The starting design was a nanobody set against a POTRA domain of the outer membrane protein assembly factor BamA from Haemophilus influenzae.

Target: YDLRSARIIGNLGGMSAELEPLLSALHLNDTFRRSDIADVENAIKAKLGERGYGSATVNSVPDFDDANKTLAITLVVDAG

Starting design: QVQLVESGGGLVQPGGSLRLSCAASGFTFSSYLMTWVRQAPGKGPEWIAVIGLQGSPARTDSTKGRFTISRDNAKNTLYLQMTSLKPEDTALYYCAKVDEKGRVDAIDYRGPGTQVTVSS

Backbone model:
């Protein structure tokens, strides 16, 4: 399955401008790699931790389109 | 022309339930991620949930599991089932078509909203 889109939603602690660039590690319209998502999740947690959000959570939720063999990823963030 | 029309809001007592509906037209509803967002007086917008093309939800923890997003692609309708309502849930609730090219909190089009008021 190819990654067709990725986005962040939730409680970002006012850090949307700092978190948005972290999505650049994802390769849209290319084969989905779980390691890339894990890396982005960890980068988001690390960035939030730098600003005092040490209990932040990040969860990735896939949305599969079986007809086109693509998926979208939604990263649900709670800075705490 | 994209149109989203919310309904099902109203005045309800604490502990009550409401089911919000969002009627969609002007686009291929089944091809887009959809979301519910609320805005309380004096506060910024709060994302409640996103739902995938086949009905897979992604929810924030702010509602503590009391709200369930769902969709019926055959009826071009998005739903929000709300239970155990509290006064702090009082807000304008609107549905939105997610911007597929957007990266953070991105909305392509949103409806005018339906008011939910939780008060004794």
């Amino acid at each position: 399955y190819d990654l067709r889109s990725a986005r962040i939603i939730g409680n970002l602690g006012g850090m949307s401008a700092e978190l948005e660039p972290l999505l650049s590690a994802l390769h849209l319209n290319d084969t989905f790699r779980r390691s890339d998502i894990a890396d982005v999740e960890n980068a988001i947690k690390a960035k939030l931790g730098e600003r005092g959000y040490g209990s932040a959570t990040v969860n990735s939720v896939p949305d599969f389109d079986d007809a086109n063999k693509t998926l979208a990823i939604t990263l649900v963030v709670d800075a705490g | 022309q994209v149109q989203l029309v919310e309904s099902g809001g109203g005045l309800v007592q604490p502990g009550g339930s409401l089911r919000l509906s969002c009627a969609a037209s002007g686009f291929t509803f089944s091809s887009y991620l959809m979301t519910w967002v609320r805005q309380a007086p004096g506060k910024g917008p709060e994302w409640i949930a996103v739902i995938g093309l086949q009905g897979s939800p992604a929810r924030t923890d702010s509602t503590k599991g009391r709200f369930t997003i769902s969709r019926d692609n055959a009826k071009n309708t998005l739903y929000l089932q709300m239970t155990s309502l509290k006064p702090e849930d009082t807000a304008l609730y609107y549905c939105a078509k997610v911007d597929e090219k957007g990266r953070v909190d991105a909305i392509d089009y949103r409806g005018p909203g339906t008011q939910v008021t939780v008060s004794s």

In CDR3, Arg103 and Asp105 paired backbones with target strand residue Ile8, while Arg103 and Val104 met the target's helical surface around Glu20. Framework Trp47 and CDR2 Val50 covered target Ile9, and CDR2 Leu53 reached target Asp63.

Numbering is sequential along each chain, and residues are the binder's unless assigned to the target. All structures and outcomes were computed, not measured. Each variant was built on the best design so far, termed the reference, and compared with it.

## Variant 1

Leu53 to Lys and Asp105 to Asn replaced residues contacting target Asp63 and Ile8, respectively. Modelling suggested that the pair enhanced recognition, and it became the reference. Lys53 formed a salt bridge with target Asp63, despite nearby target Arg4. Asn105 kept the strand pairing and added a hydrogen bond to the target Gly10 backbone. Either gain may have helped.

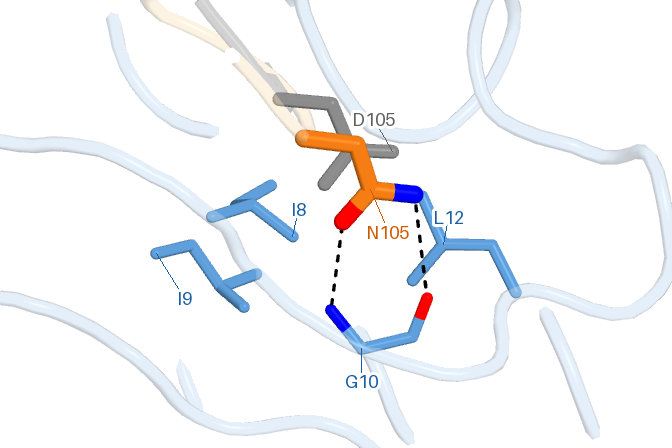
Asp105 to Asn, with the old side chain gray, the new one orange, and target Ile8, Ile9, Gly10 and Leu12 blue. Throughout, dashed lines are the polar contacts of just the one model drawn; only those that persist from model to model count as bonds in the text.

## Variant 2

Ser56 to Lys accompanied Arg103 to Leu. Ser56 had grazed target Val61, while Arg103 lay against target Leu23 and formed a salt bridge with target Glu20. Predicted recognition was intact, and the reference stood. Lys56 reached target Pro62, and Leu103 kept the backbone pairing and packing. New contacts, including a salt bridge from Glu100 to target Arg4, may have offset the lost charge pair.

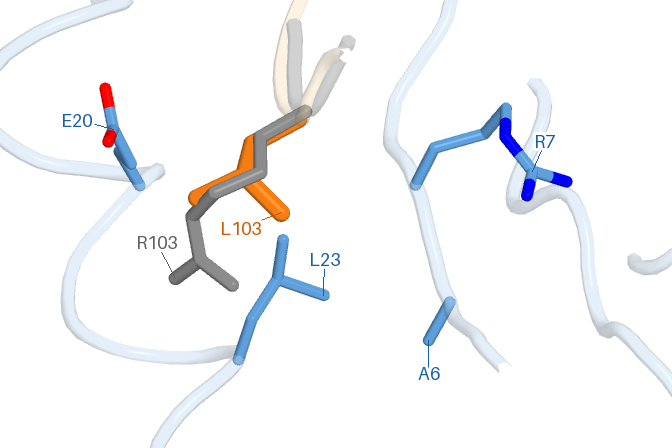
Arg103 to Leu beside target Glu20 and Leu23.

## Variant 3

Ala58 to Val, at target Val76, was combined with Arg103 to Leu, at target Glu20 and Leu23. This variant was predicted to bind about as tightly as the reference and was set aside. Val58 additionally reached target Asn59 and Val61, but Ser62 lost its hydrogen bond to target Asp78, which acidic Asp61 now approached. Gains and losses possibly cancelled.

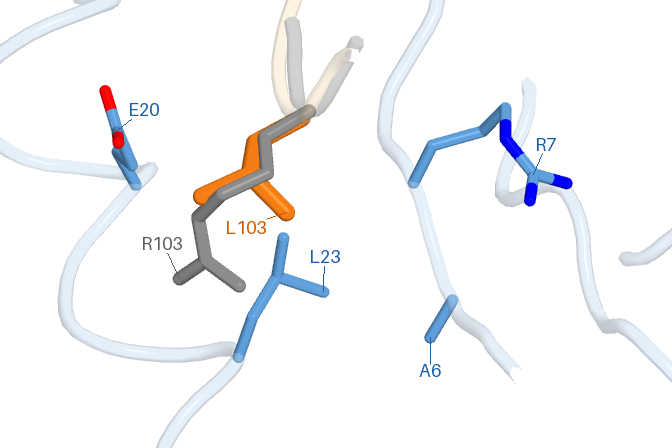
Arg103 to Leu with target Ala6, Arg7, Glu20 and Leu23.

## Variant 4

Val98 to Asp and Arg103 to Phe altered contacts with target Ile9 and with target Glu20 and Leu23, respectively. The modelled complex was likely far looser, with no reliable placement of the binder. A carboxylate against hydrophobic target Ile9 was a plausible cause, although Phe103 could have contributed.

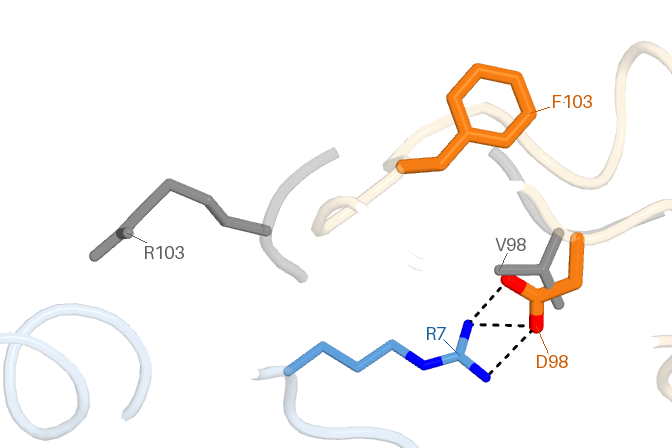
Arg103 to Phe and Val98 to Asp, shown with target Arg7 and the old binder overlaid on the new pose.

## Variant 5

Leu33 to Val shortened a CDR1 residue resting on target Thr74, and Gly102 to Thr enlarged one skimming target Arg7. Modelling suggested little effect on recognition, so neither was kept. Both new residues made only marginal contact. A new salt bridge from Glu100 to target Arg7 may have helped balance the reduced packing.

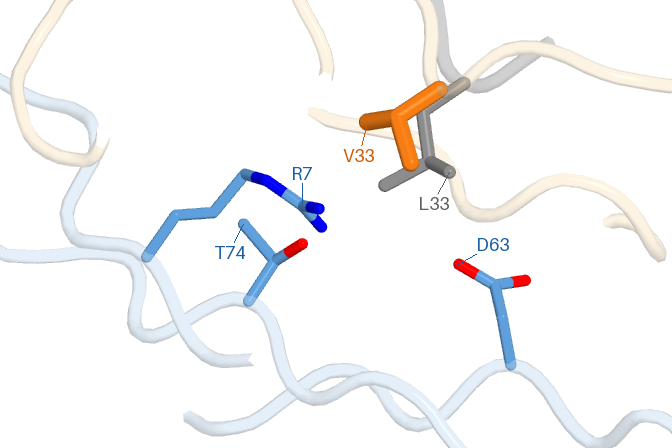
Leu33 to Val near target Arg7, Asp63 and Thr74.

## Variant 6

Gly52 to Ile was paired with Val104 to Lys. Gly52 had brushed target Val61, and Val104 had rested against target Ser16 and Glu20. Predicted recognition was far poorer, and the binding geometry was uncertain. Either larger side chain may have crowded the interface.

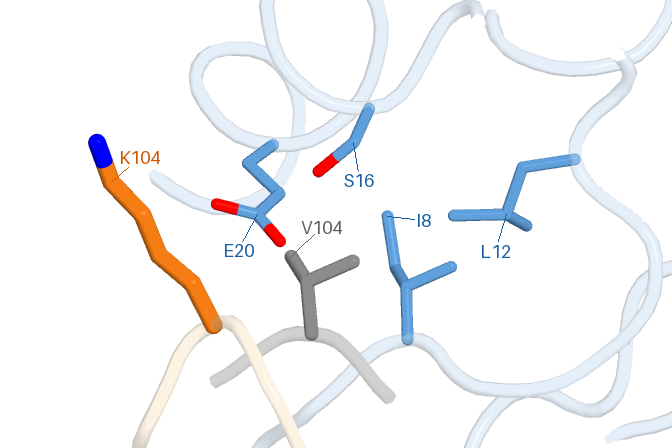
Val104 to Lys with target Ile8, Leu12, Ser16 and Glu20.

## Variant 7

Lys53 to Arg and Arg103 to Trp replaced the salt-bridge partners of target Asp63 and Glu20. This variant was expected to bind about as tightly as the reference, which was retained. Arg53 bridged target Asp63 and Asp65, and Trp103 extended to target Leu28. Losing the charge pair at 103 and Val50's packing on target Ile9 and Val76 perhaps erased those gains.

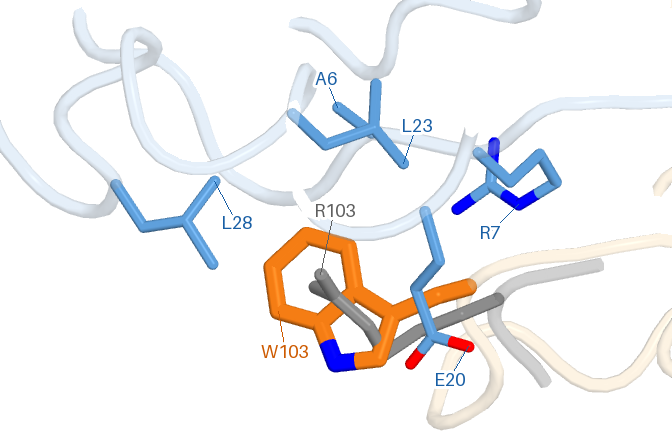
Arg103 to Trp beside target Glu20, Leu23 and Leu28.

## Variant 8

Ser56 to Arg, near target Val61, accompanied Arg103 to Pro, at target Ile8, Glu20 and Leu23. The computed complex was likely no different in strength, and the reference stood. Arg56 lay against target Val61 and Pro62. Proline, which lacks an amide hydrogen, preserved the bond to target Ile8, suggesting that position 103 supplied its carbonyl.

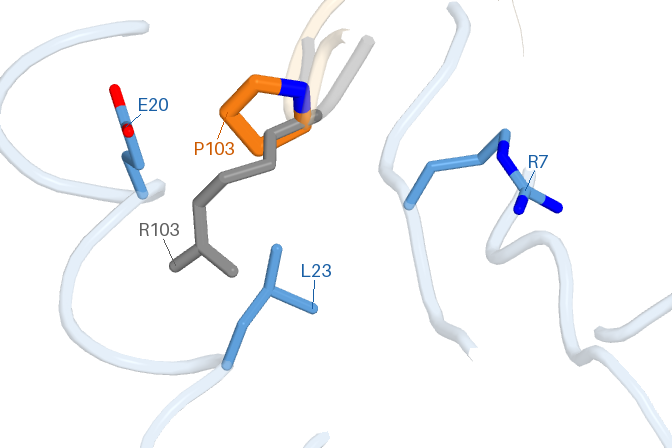
Arg103 to Pro with target Arg7, Glu20 and Leu23.

## Variant 9

Leu33 to Val and Val98 to Ile changed residues touching target Thr74 and Ile9, respectively. Modelling suggested enhanced recognition, and both were carried forward. Val33 made little contact, Ile98 stayed on target Ile9, and Glu100 gained a salt bridge to target Arg7. Because Val33 and that bridge also appeared in neutral variant 5, fuller hydrophobic packing by Ile98 was a plausible explanation, though never tested alone.

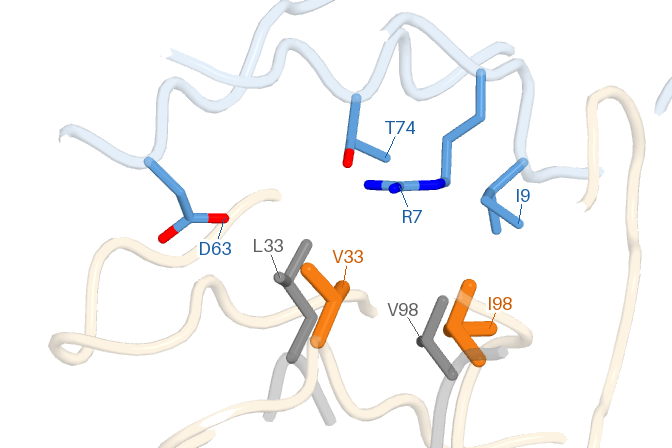
Val98 to Ile and Leu33 to Val with target Arg7, Ile9, Asp63 and Thr74.

## Variant 10

Gly102 to Ala, bordering target Arg7, was combined with Val104 to Ile, which altered a contact with target Ile8, Ser16 and Glu20. Predicted recognition was poorer. Ile104 additionally reached target Leu12 and Ala102 remained peripheral, so the contacts did not explain the decline.

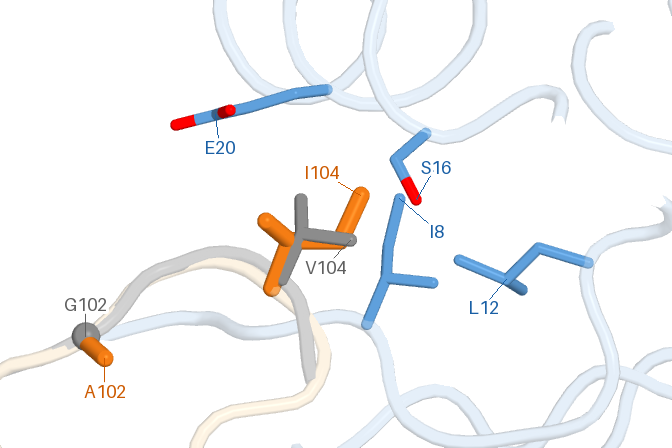
Val104 to Ile and Gly102 to Ala with target Ile8, Leu12, Ser16 and Glu20.

## Variant 11

Val50 to Trp accompanied Asn105 to Ser. Val50 had covered target Ile9 and Val76, and Asn105 had hydrogen-bonded to target Ile8 and Gly10. This variant was predicted to bind far less tightly, and no dependable arrangement emerged. Tryptophan may have been too bulky, or serine too short to reach target Gly10.

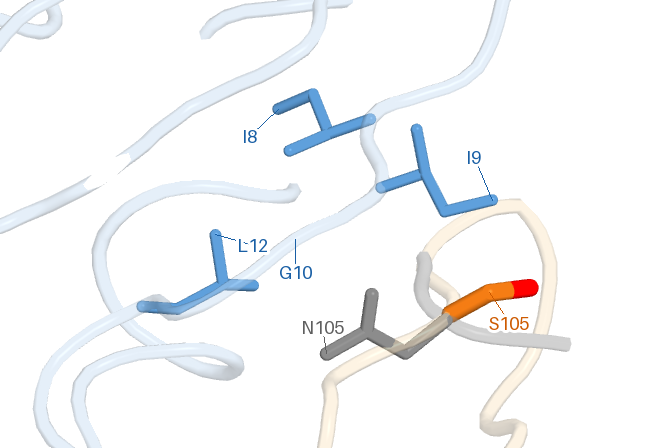
Asn105 to Ser with target Ile8, Ile9, Gly10 and Leu12.

## Variant 12

Glu100 to Asp shortened the partner of target Arg7, and Val104 to Tyr enlarged the residue against target Ile8, Ser16 and Glu20. The modelled complex was likely far looser. Asp100 kept the salt bridge, but Tyr104 spread toward target Arg7 and Leu23, and Arg103 lost its bonds to target Ile8 and Glu20. The ring probably displaced its neighbor from the strand edge.

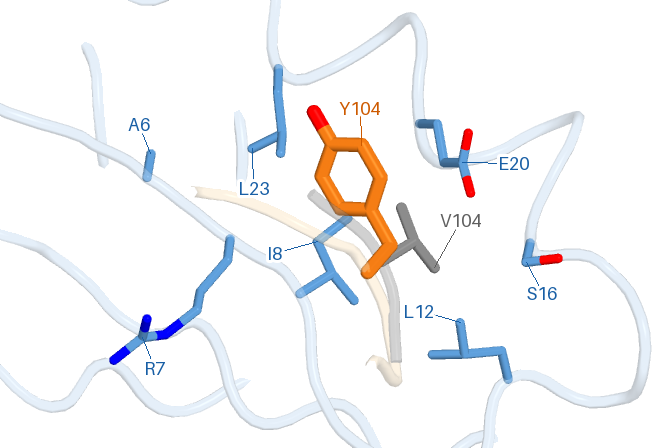
Val104 to Tyr among target Arg7, Ile8, Glu20 and Leu23.

## Variant 13

Ser56 to Lys, at the fringe of target Val61, was paired with Val104 to Ile, at target Ile8, Ser16 and Glu20. Modelling suggested slightly enhanced recognition, and this became the reference. Lys56 lay along target Val61 and Pro62, while Ile104 added target Leu12. The extra packing may have helped, although neither substitution had brought improvement in its earlier pairing.

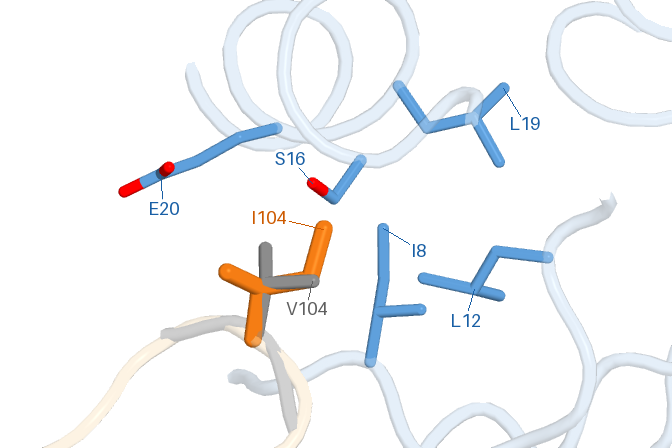
Val104 to Ile among target Ile8, Leu12, Ser16, Leu19 and Glu20.

## Variant 14

Val50 to Tyr and Lys53 to Tyr altered contacts with target Ile9 and Val76 and with target Asp63, respectively. Predicted recognition was far poorer, and the binder could not be placed with confidence. As in variant 11, a ring at 50 may have lacked room, though removing the charge at 53 could also have mattered.

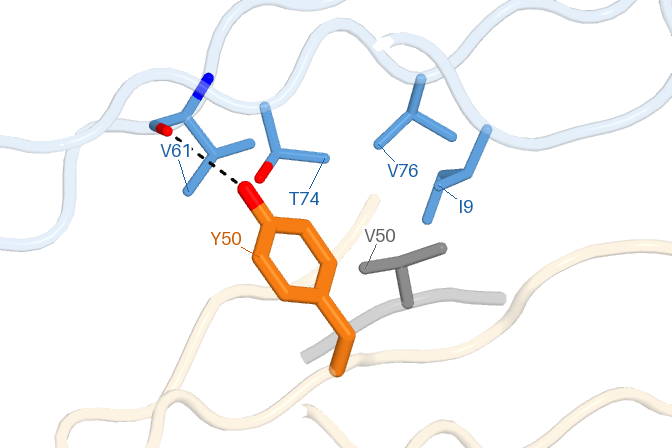
Val50 to Tyr with target Ile9, Val61, Thr74 and Val76.

## Final design and target preferences

Variant 13 was best overall, with a confidently modelled interface and far better predicted recognition than the start. It carried Leu33 to Val, Leu53 to Lys, Ser56 to Lys, Val98 to Ile, Val104 to Ile and Asp105 to Asn.

Final design: QVQLVESGGGLVQPGGSLRLSCAASGFTFSSYVMTWVRQAPGKGPEWIAVIGKQGKPARTDSTKGRFTISRDNAKNTLYLQMTSLKPEDTALYYCAKIDEKGRINAIDYRGPGTQVTVSS

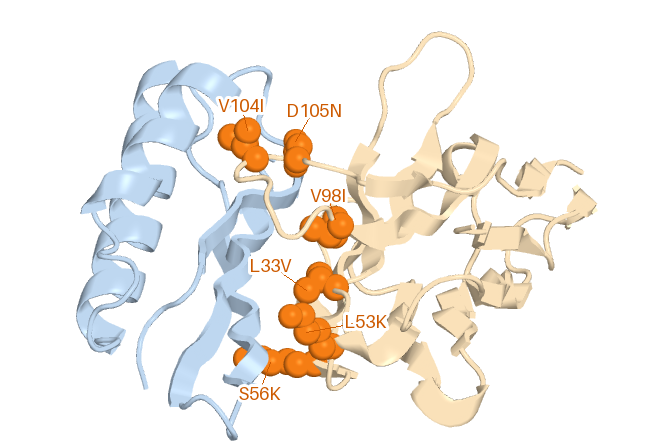
The final complex, with the target pale blue, the binder pale orange and the substituted side chains as orange spheres.

The predictions favored backbone pairing from positions 103 and 105 to target Ile8, with Asn105 also bonding to target Gly10. They favored hydrophobic cover of target Ile9 by Trp47, Val50 and Ile98, and a branched aliphatic residue at 104. Around this core, Lys53 faced acidic target Asp63, Glu100 paired with target Arg7, and Lys56 reached target Val61 and Pro62. Position 103 accepted Leu, Trp or Pro, each with its backbone bond preserved.

Substitutions always came in pairs, so individual liabilities remained inferences, but the predictions disfavored variants with aromatics at 50, Ile at 52, Asp at 98, or Lys or Tyr at 104.